Q: The target is an archease domain-containing protein from Nitrososphaerota: MRLSYRILDHATDAIVEVRAGSLDEAFTAAGRAVAEITLDTGSVKEIEEREITASGEDLHYLLFNWLEEVIYQIITGGFAISRISAKISGDKRTVRASTFGEPIDLERHGFHVEIKAPTFHEMEIDESDGVRLRFLLDL

The starting binder is a nanobody, numbered sequentially along its chain: DVQLQESGGGLVQAGGSLRLSCAASGSIDDFLSMGWWRQAPGKEREFVARIIYNEPPELADSVKGRFTISIDSAENTLALQMNRLKPEDTAVYYCFALEGGKYWGQGTQVTVSS

Here is the predicted structure of the unmutated complex.
């Protein structure tokens, strides 16, 4: 599993790239990118388990809706995530995940940037040799 | 709407073994996580062991090396093998599942006498 992300010039977007052996691993890594871009996950204690579910008509919508739910749990839910375990349904139309963490503590966790939304712009999903994801987050 | 039913609790002497079982109404191979928590009199419920989808089993430090958690897909049950039991292990043991919500069994009593 390989995950990389960077903030683009003028801090308008973040680009995320994932290469993994499965969709489960790829969506897990994509969710981790959202958490790590938002705050310092290294200081987050795993004291609470929560759940995320998202669905989509195809993999692009599924990825988009998955990323929105992860952002929502952090920003609106006030939950700092340290670990994610995602499971994609057999028909590739649903993702369900356990998330582990604690209520956000701005002094301990810090706060890097608030992600506004994922985008479909330049979103790539390739399953021809393992799984490769590429997507942009609007900052 | 997951229903969980524990069994296998009872009275055992210190050093003995018990095997708890948890039957579930849905296919446990599809669950995000399952586990065991316990609650001793006058104490808060505490984590014992869990299995999270696509991750190694996790056990509390106090039971590592003595307890084992496993899934029996054919019987659709979650098991907790408890070896070298101590009086401190006396508690009601609850099965837990995460699958479209959090679900708890009614609990099974484990009593370890000295």
């Amino acid at each position: 599993m390989r995950l990389s992300y960077r903030i683009l010039d003028h801090a308008t977007d973040a680009i995320v790239e994932v290469r993994a052996g499965s969709l489960d691993e790829a969506f897990t890594a994509a969710g981790r990118a959202v958490a790590e871009i938002t705050l310092d996950t290294g200081s987050v204690k795993e004291i609470e388990e929560r759940e995320i579910t998202a669905s989509g008509e195809d993999l692009h919508y599924l990825l988009f809706n998955w990323l929105e739910e992860v952002i929502y749990q952090i920003i609106t839910g006030g939950f700092a995530i340290s670990r994610i375990s995602a499971k994609i349904s057999g028909d590739k139309r649903t993702v369900r995940a356990s998330t582990f963490g604690e209520p956000i503590d701005l002094e301990r966790h810090g706060f890097h940037v608030e992600i506004k939304a994922p985008t479909f712009h330049e979103m790539e999903i390739d399953e021809s040799d393992g799984v490769r994801l590429r997507f942009l987050l609007d900052l | 709407d997951v229903q969980l039913q524990e069994s296998g609790g009872g009275l055992v002497q210190a050093g003995g073994s018990l095997r708890l079982s948890c039957a579930a109404s849905g296919s446990i191979d599809d669950f995000l996580s399952m586990g065991w928590w316990r609650q001793a009199p006058g104490k808060e419920r505490e984590f014992v062991a869990r299995i999270i989808y696509n991750e190694p089993p996790e056990l509390a430090d106090s039971v590592k090396g003595r307890f084992t958690i496993s899934i029996d897909s054919a019987e659709n049950t979650l098991a907790l093998q408890m070896n070298r039991l101590k009086p401190e292990d006396t508690a009601v043991y609850y099965c837990f599942a995460l699958e479209g919500g959090k679900y708890w069994g009614q609990g099974t009593q484990v009593t370890v006498s000295s």

A: All structures and binding outcomes here are computed rather than measured.

Q: Is complex formation favoured or disfavoured by the binder substitutions D29->K and L32->E in CDR1?

A: Strongly disfavoured, by prediction. In the starting design, our template, D29 makes a backbone hydrogen bond with target K87, and L32 rests against target E51, R96 and A97. The mutant cannot be placed reliably. Like charges near the target's K87 and E51 may be responsible, but the two effects cannot be separated.

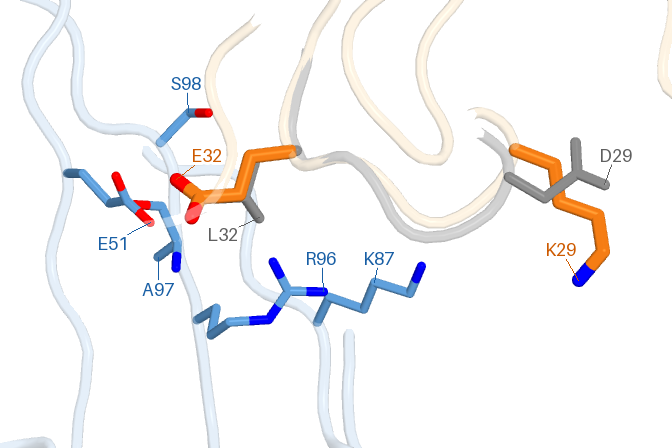
L32->E and D29->K overlaid on the template's pose, with old side chains gray, new ones orange, and target residues including E51, K87 and R96 blue. Only one of the repeated predictions is pictured each time, with dashes for its possible hydrogen bonds; the text goes by what most predictions agree on, which may be fewer bonds.

Q: Is E55->W, in CDR2, a neutral change as far as binding goes?

A: No, it's predicted to be beneficial, and this mutant becomes the template. E55 forms a salt bridge with target R83, whereas tryptophan lies against that arginine. Binder R50 also gains a salt bridge to target E46. A broad aromatic ring plausibly suits arginine's flat, charged end.

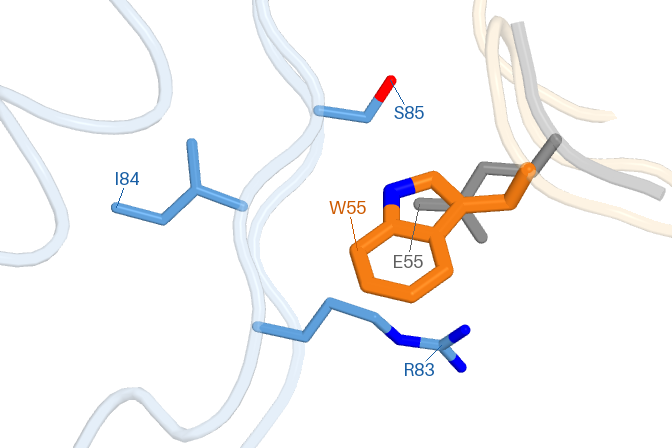
E55->W beside target R83, I84 and S85.

Q: Do D29->N and L32->F strengthen the binder's hold on the target?

A: No, predicted binding gets weaker. N29 lacks the backbone bond to target K87, while F32 keeps leucine's partners and adds target S98. The binder shifts, perhaps to accommodate the ring, bringing its W37 against target E46, I47 and E48. Binder D30, R50 and I52 lose their links to target R96, E46 and F100, respectively.

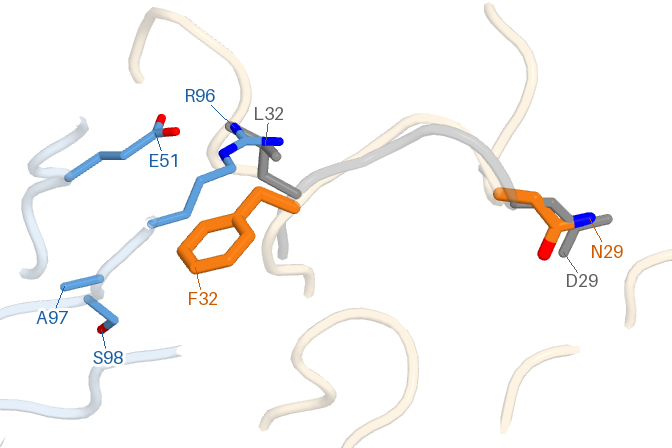
L32->F and D29->N with target E51, R96, A97 and S98, the template overlaid on the mutant's pose.

Q: Were the binder to carry L32->Y, I52->G and N54->I, how would it fare against the template?

A: Likely far worse, with no dependable binding arrangement. In the template's CDR2, I52 leans on target F100 and N54 only grazes target D24. Glycine would remove that nonpolar contact, and tyrosine may crowd the site L32 occupies, though no single substitution can be blamed.

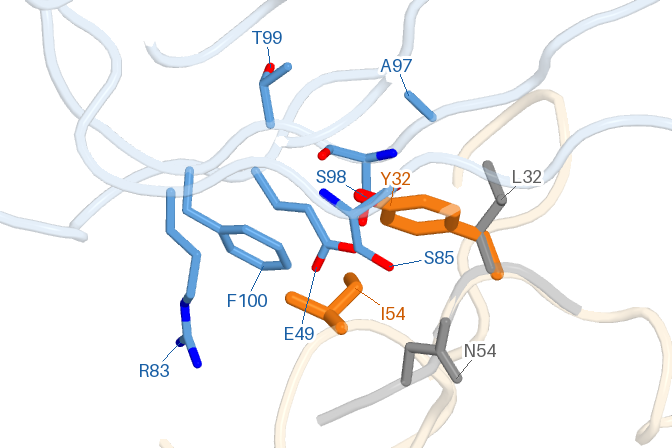
L32->Y and N54->I on the template's pose, with target residues including S85, A97 and F100.

Q: Do G100->E and G101->Y, in CDR3, favour or disfavour the complex?

A: They heavily disfavour it in the prediction. Both template glycines make backbone hydrogen bonds to target E51, and the mutant finds no convincing position. Side chains may obstruct this close approach, and the new glutamate could repel E51.

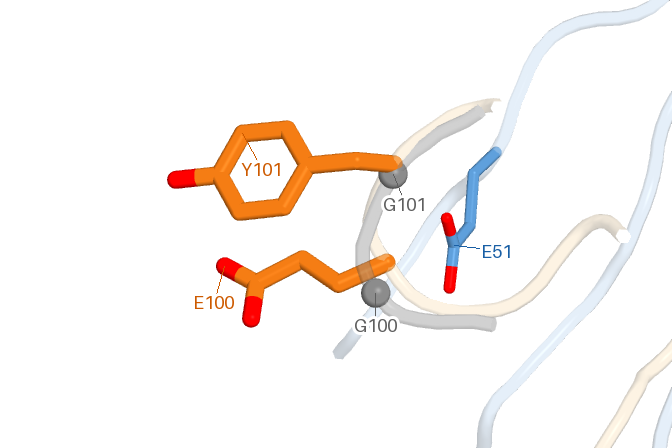
G100->E and G101->Y on the template's pose, beside target E51.

Q: Is the combination of L32->M, Y53->W and E99->A neutral for binding?

A: No, it's predicted to be very detrimental. The template's Y53 fits against target D24, A86 and K87, with a hydrogen bond to D24 and a backbone bond to target S85. Binder E99 pairs with target R96. The mutant's placement is uncertain, but it lacks both the tyrosine hydroxyl and that negative charge, and methionine may fit differently from leucine.

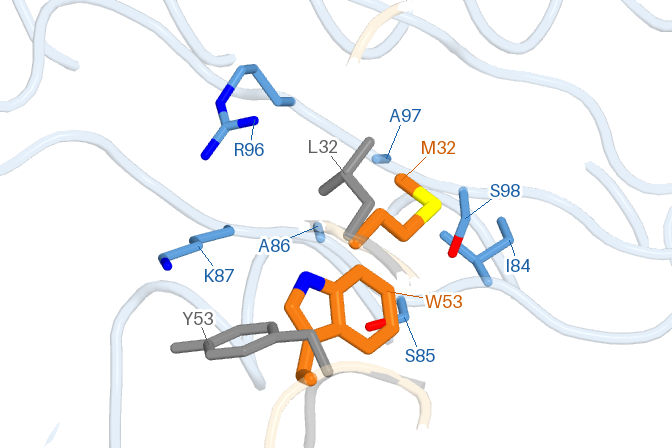
Y53->W and L32->M on the template's pose, near target S85, A86, K87 and R96.

Q: Do D30->P and L32->R tighten the binder's grip?

A: No, modelled binding is much weaker, and no trustworthy pose emerges. The template's D30 has a salt bridge to target K87 and a backbone bond to target R96. Proline removes the charge and constrains the loop, while arginine at binder position 32 could be repelled by R96.

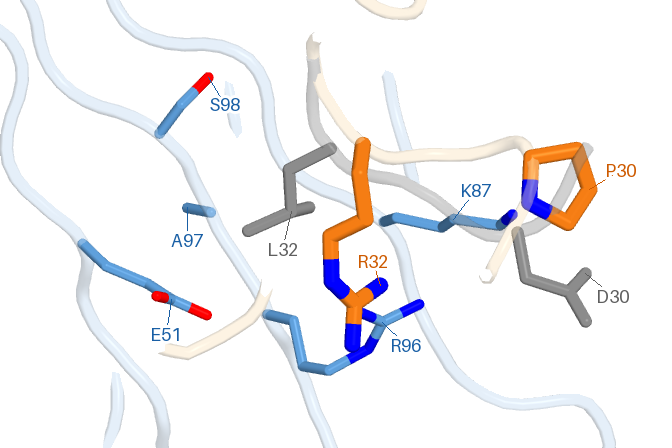
L32->R and D30->P on the template's pose, near target E51, K87 and R96.

Q: How would a mutant with R50->S, Y53->L and G100->Q compare with the template?

A: It is expected to do far worse, and its contacts cannot be assigned. The template's R50 pairs with target E46 and touches target F100, despite sitting near the like-charged target R83. Serine probably cannot reach those partners, leucine lacks tyrosine's hydroxyl for target D24, and glutamine may disturb the backbone bond to target E51.

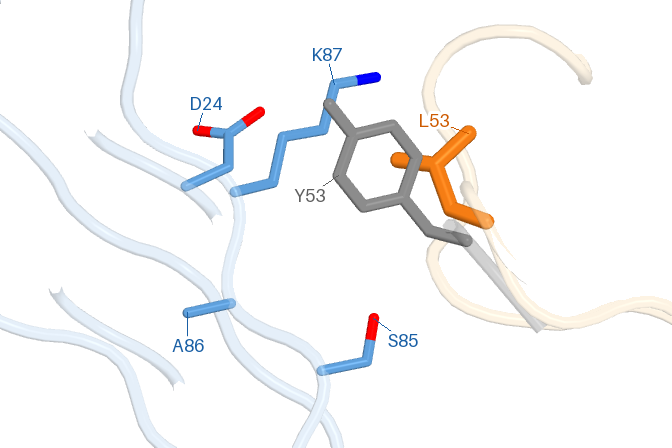
Y53->L on the template's pose, with target D24, S85, A86 and K87.

Q: Is complex formation favoured or disfavoured by I52->Y and Y53->D?

A: Sharply disfavoured, as computed, with no settled docking position. Tyrosine may be too bulky where I52 meets target F100. Aspartate would strip away the ring at binder position 53 and put a negative charge near target D24.

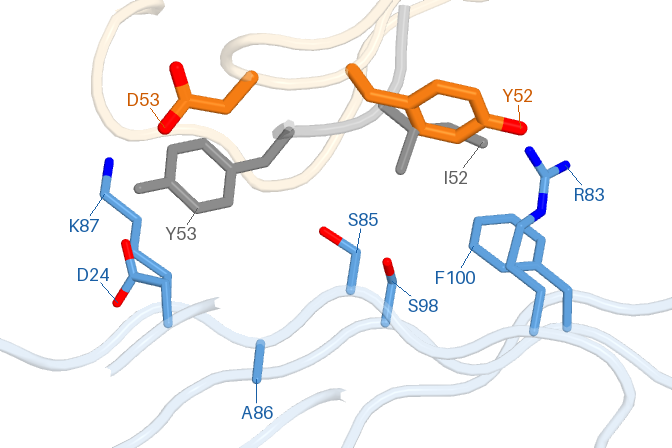
I52->Y and Y53->D on the template's pose, near target D24, K87 and F100.

Q: Taken together, are D30->W, Y53->W and E99->D neutral?

A: No, they're predicted to be detrimental. W30 gives up the salt bridge to target K87 and merely brushes target R96. W53 retains only K87 among tyrosine's partners, while D99 preserves the bridge to R96. Binder R50, I52 and W55 lose contacts with target E46, F100 and R83, respectively. New packing, by binder L32 on target S98 and binder W37 on target I47 and F100, apparently doesn't compensate.

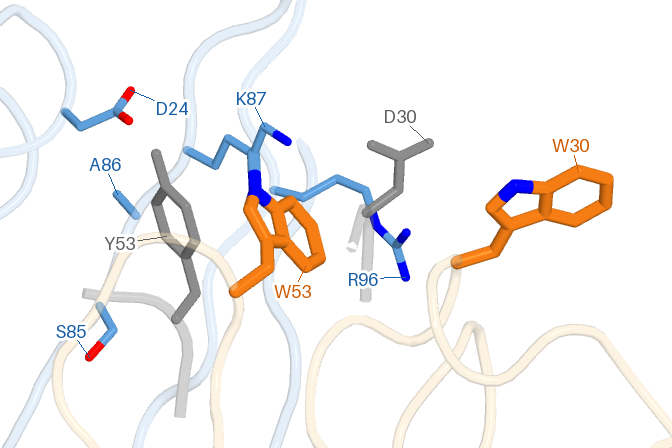
Y53->W and D30->W with target D24, S85, A86, K87 and R96.

Q: Do D29->Q and Y53->Q strengthen how the binder holds on?

A: Yes, predicted binding is much stronger, and this mutant becomes the template. Q29 has no lasting contact in place of the backbone bond to target K87. Q53 lies along that lysine and hydrogen-bonds to it, giving up tyrosine's other partners.

The binder's framework joins in, with W37 against target I47 and both W37 and F47 against target F100. Meanwhile, binder D30, R50 and I52 lose their links to target R96, E46 and F100. The new packing may help, but similar W37 contacts appear in the previous mutant, so contacts don't fully explain the gain.

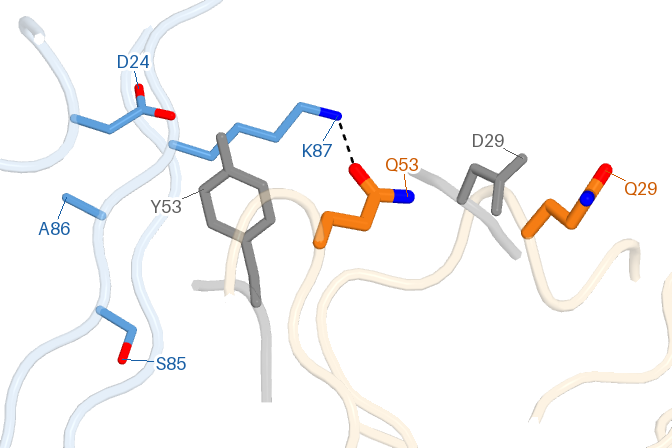
Y53->Q and D29->Q with target D24, S85, A86 and K87.

Q: Were the binder to carry L32->Q, I52->Y and K102->E, how would it fare?

A: Likely far worse than the template, with no reliable fit. In this template, I52 sits against target S85 and S98, and K102 forms a salt bridge with target E48, near target R50. Reversing that lysine's charge could repel E48, while the other substitutions add bulk at binder position 52 and polarity beside target A97.

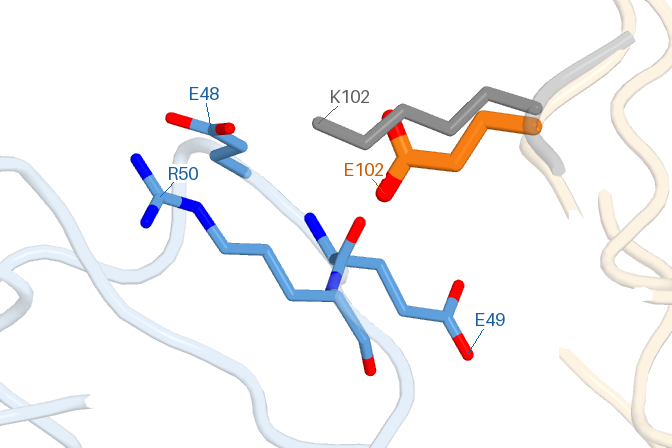
K102->E on the template's pose, beside target E48, E49 and R50.

Q: Is the complex favoured or disfavoured by M34->T, I52->V and Q53->Y?

A: Favoured, in the prediction, so all three enter the template. V52 meets target F100 instead of S85 and S98, and the restored Y53 regains target D24, S85 and A86 alongside K87. Binder position 34 has no steady contact before or after.

The pose moves: binder W37 and F47 lose their packing, while binder D30, R50 and W55 gain links to target K87, E46 and R83, respectively. Valine may let CDR2 seat more comfortably, but its contribution isn't isolated.

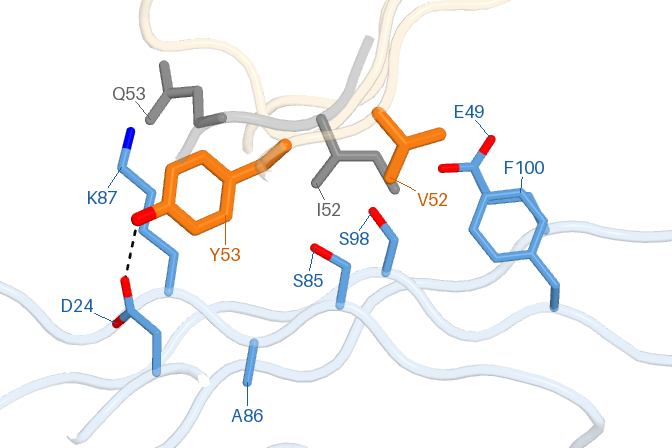
Q53->Y and I52->V with target residues including D24, S85, K87 and F100.

Q: Is V52->L a neutral change for binding?

A: No, it's computed to be highly detrimental. Leucine leaves target F100 and only skims target E49, S85 and S98. Binder D30, R50 and Y53 lose bonds to target K87, E46 and D24, although binder R50, N54 and L98 pick up target E49, D24 and R50, respectively. Both side chains are nonpolar, so length and branching probably matter here.

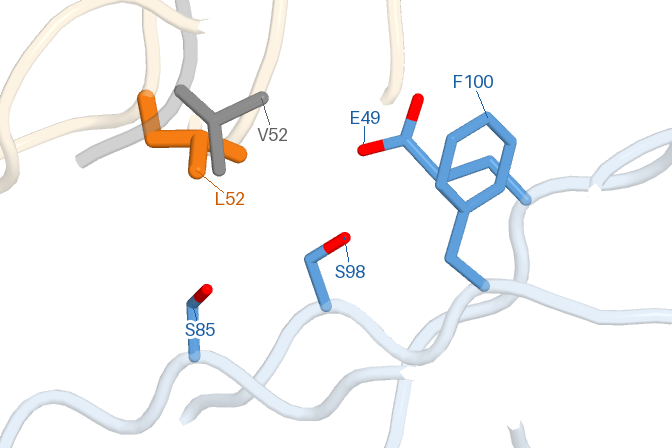
V52->L among target E49, S85, S98 and F100.

Q: Does W55->D strengthen the binder's hold?

A: No, predicted binding gets much weaker. Tryptophan covers target R83, S85 and F100, whereas aspartate offers just a salt bridge to R83. Glutamate also trails tryptophan here, suggesting that this patch rewards broad packing over charge pairing.

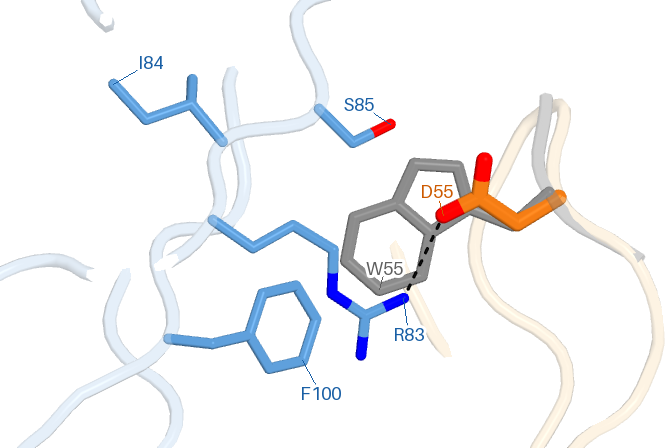
W55->D beside target R83, I84, S85 and F100.

Q: With S33->A in CDR1, how would the binder fare relative to the template?

A: Likely far worse. Serine hydrogen-bonds to target E49, while alanine makes only glancing contact with target F100. Binder K102 gains a salt bridge to E49, but that appears to be a poor replacement for a small, well-placed hydroxyl.

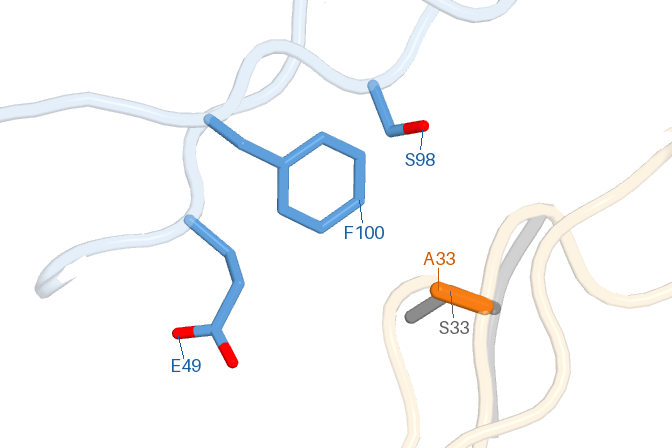
S33->A with target E49, S98 and F100.

Q: Which design comes out best overall?

A: The one carrying D29->Q, M34->T, I52->V and E55->W, with tyrosine back at position 53. It is predicted to bind far better than the starting design.

Its sequence is: DVQLQESGGGLVQAGGSLRLSCAASGSIQDFLSTGWWRQAPGKEREFVARIVYNWPPELADSVKGRFTISIDSAENTLALQMNRLKPEDTAVYYCFALEGGKYWGQGTQVTVSS

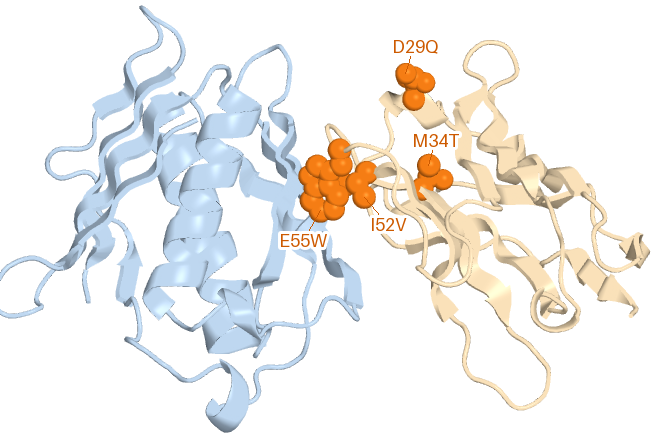
The final complex, with the target pale blue, the binder pale orange, and side chains that differ from the start as orange spheres.

Q: What does this target want from a binder?

A: The clearest lessons come from single substitutions. The predictions favour a broad aromatic at binder position 55, over target R83, S85 and F100. They prefer compact valine to leucine at 52, against target F100, and serine's hydroxyl at 33, facing target E49.

Combined substitutions give less certain guidance. They support keeping binder L32 against target E51, R96 and A97, and glycines at 100 and 101 for backbone bonds to target E51. Binder position 53 seems to suit an uncharged hydrogen-bonding side chain, either tyrosine reaching target D24 or, in another setting, glutamine reaching target K87. The best design also pairs binder R50, E58 and E99 with target E46, R83 and R96, with packing from binder L98 and backbone bonds involving binder D30 and K102.

The predictions argue against acids at binder position 55, leucine at 52 and alanine at 33. More tentatively, they discourage replacing L32, D30 or the CDR3 glycines, and putting glycine or tyrosine at 52.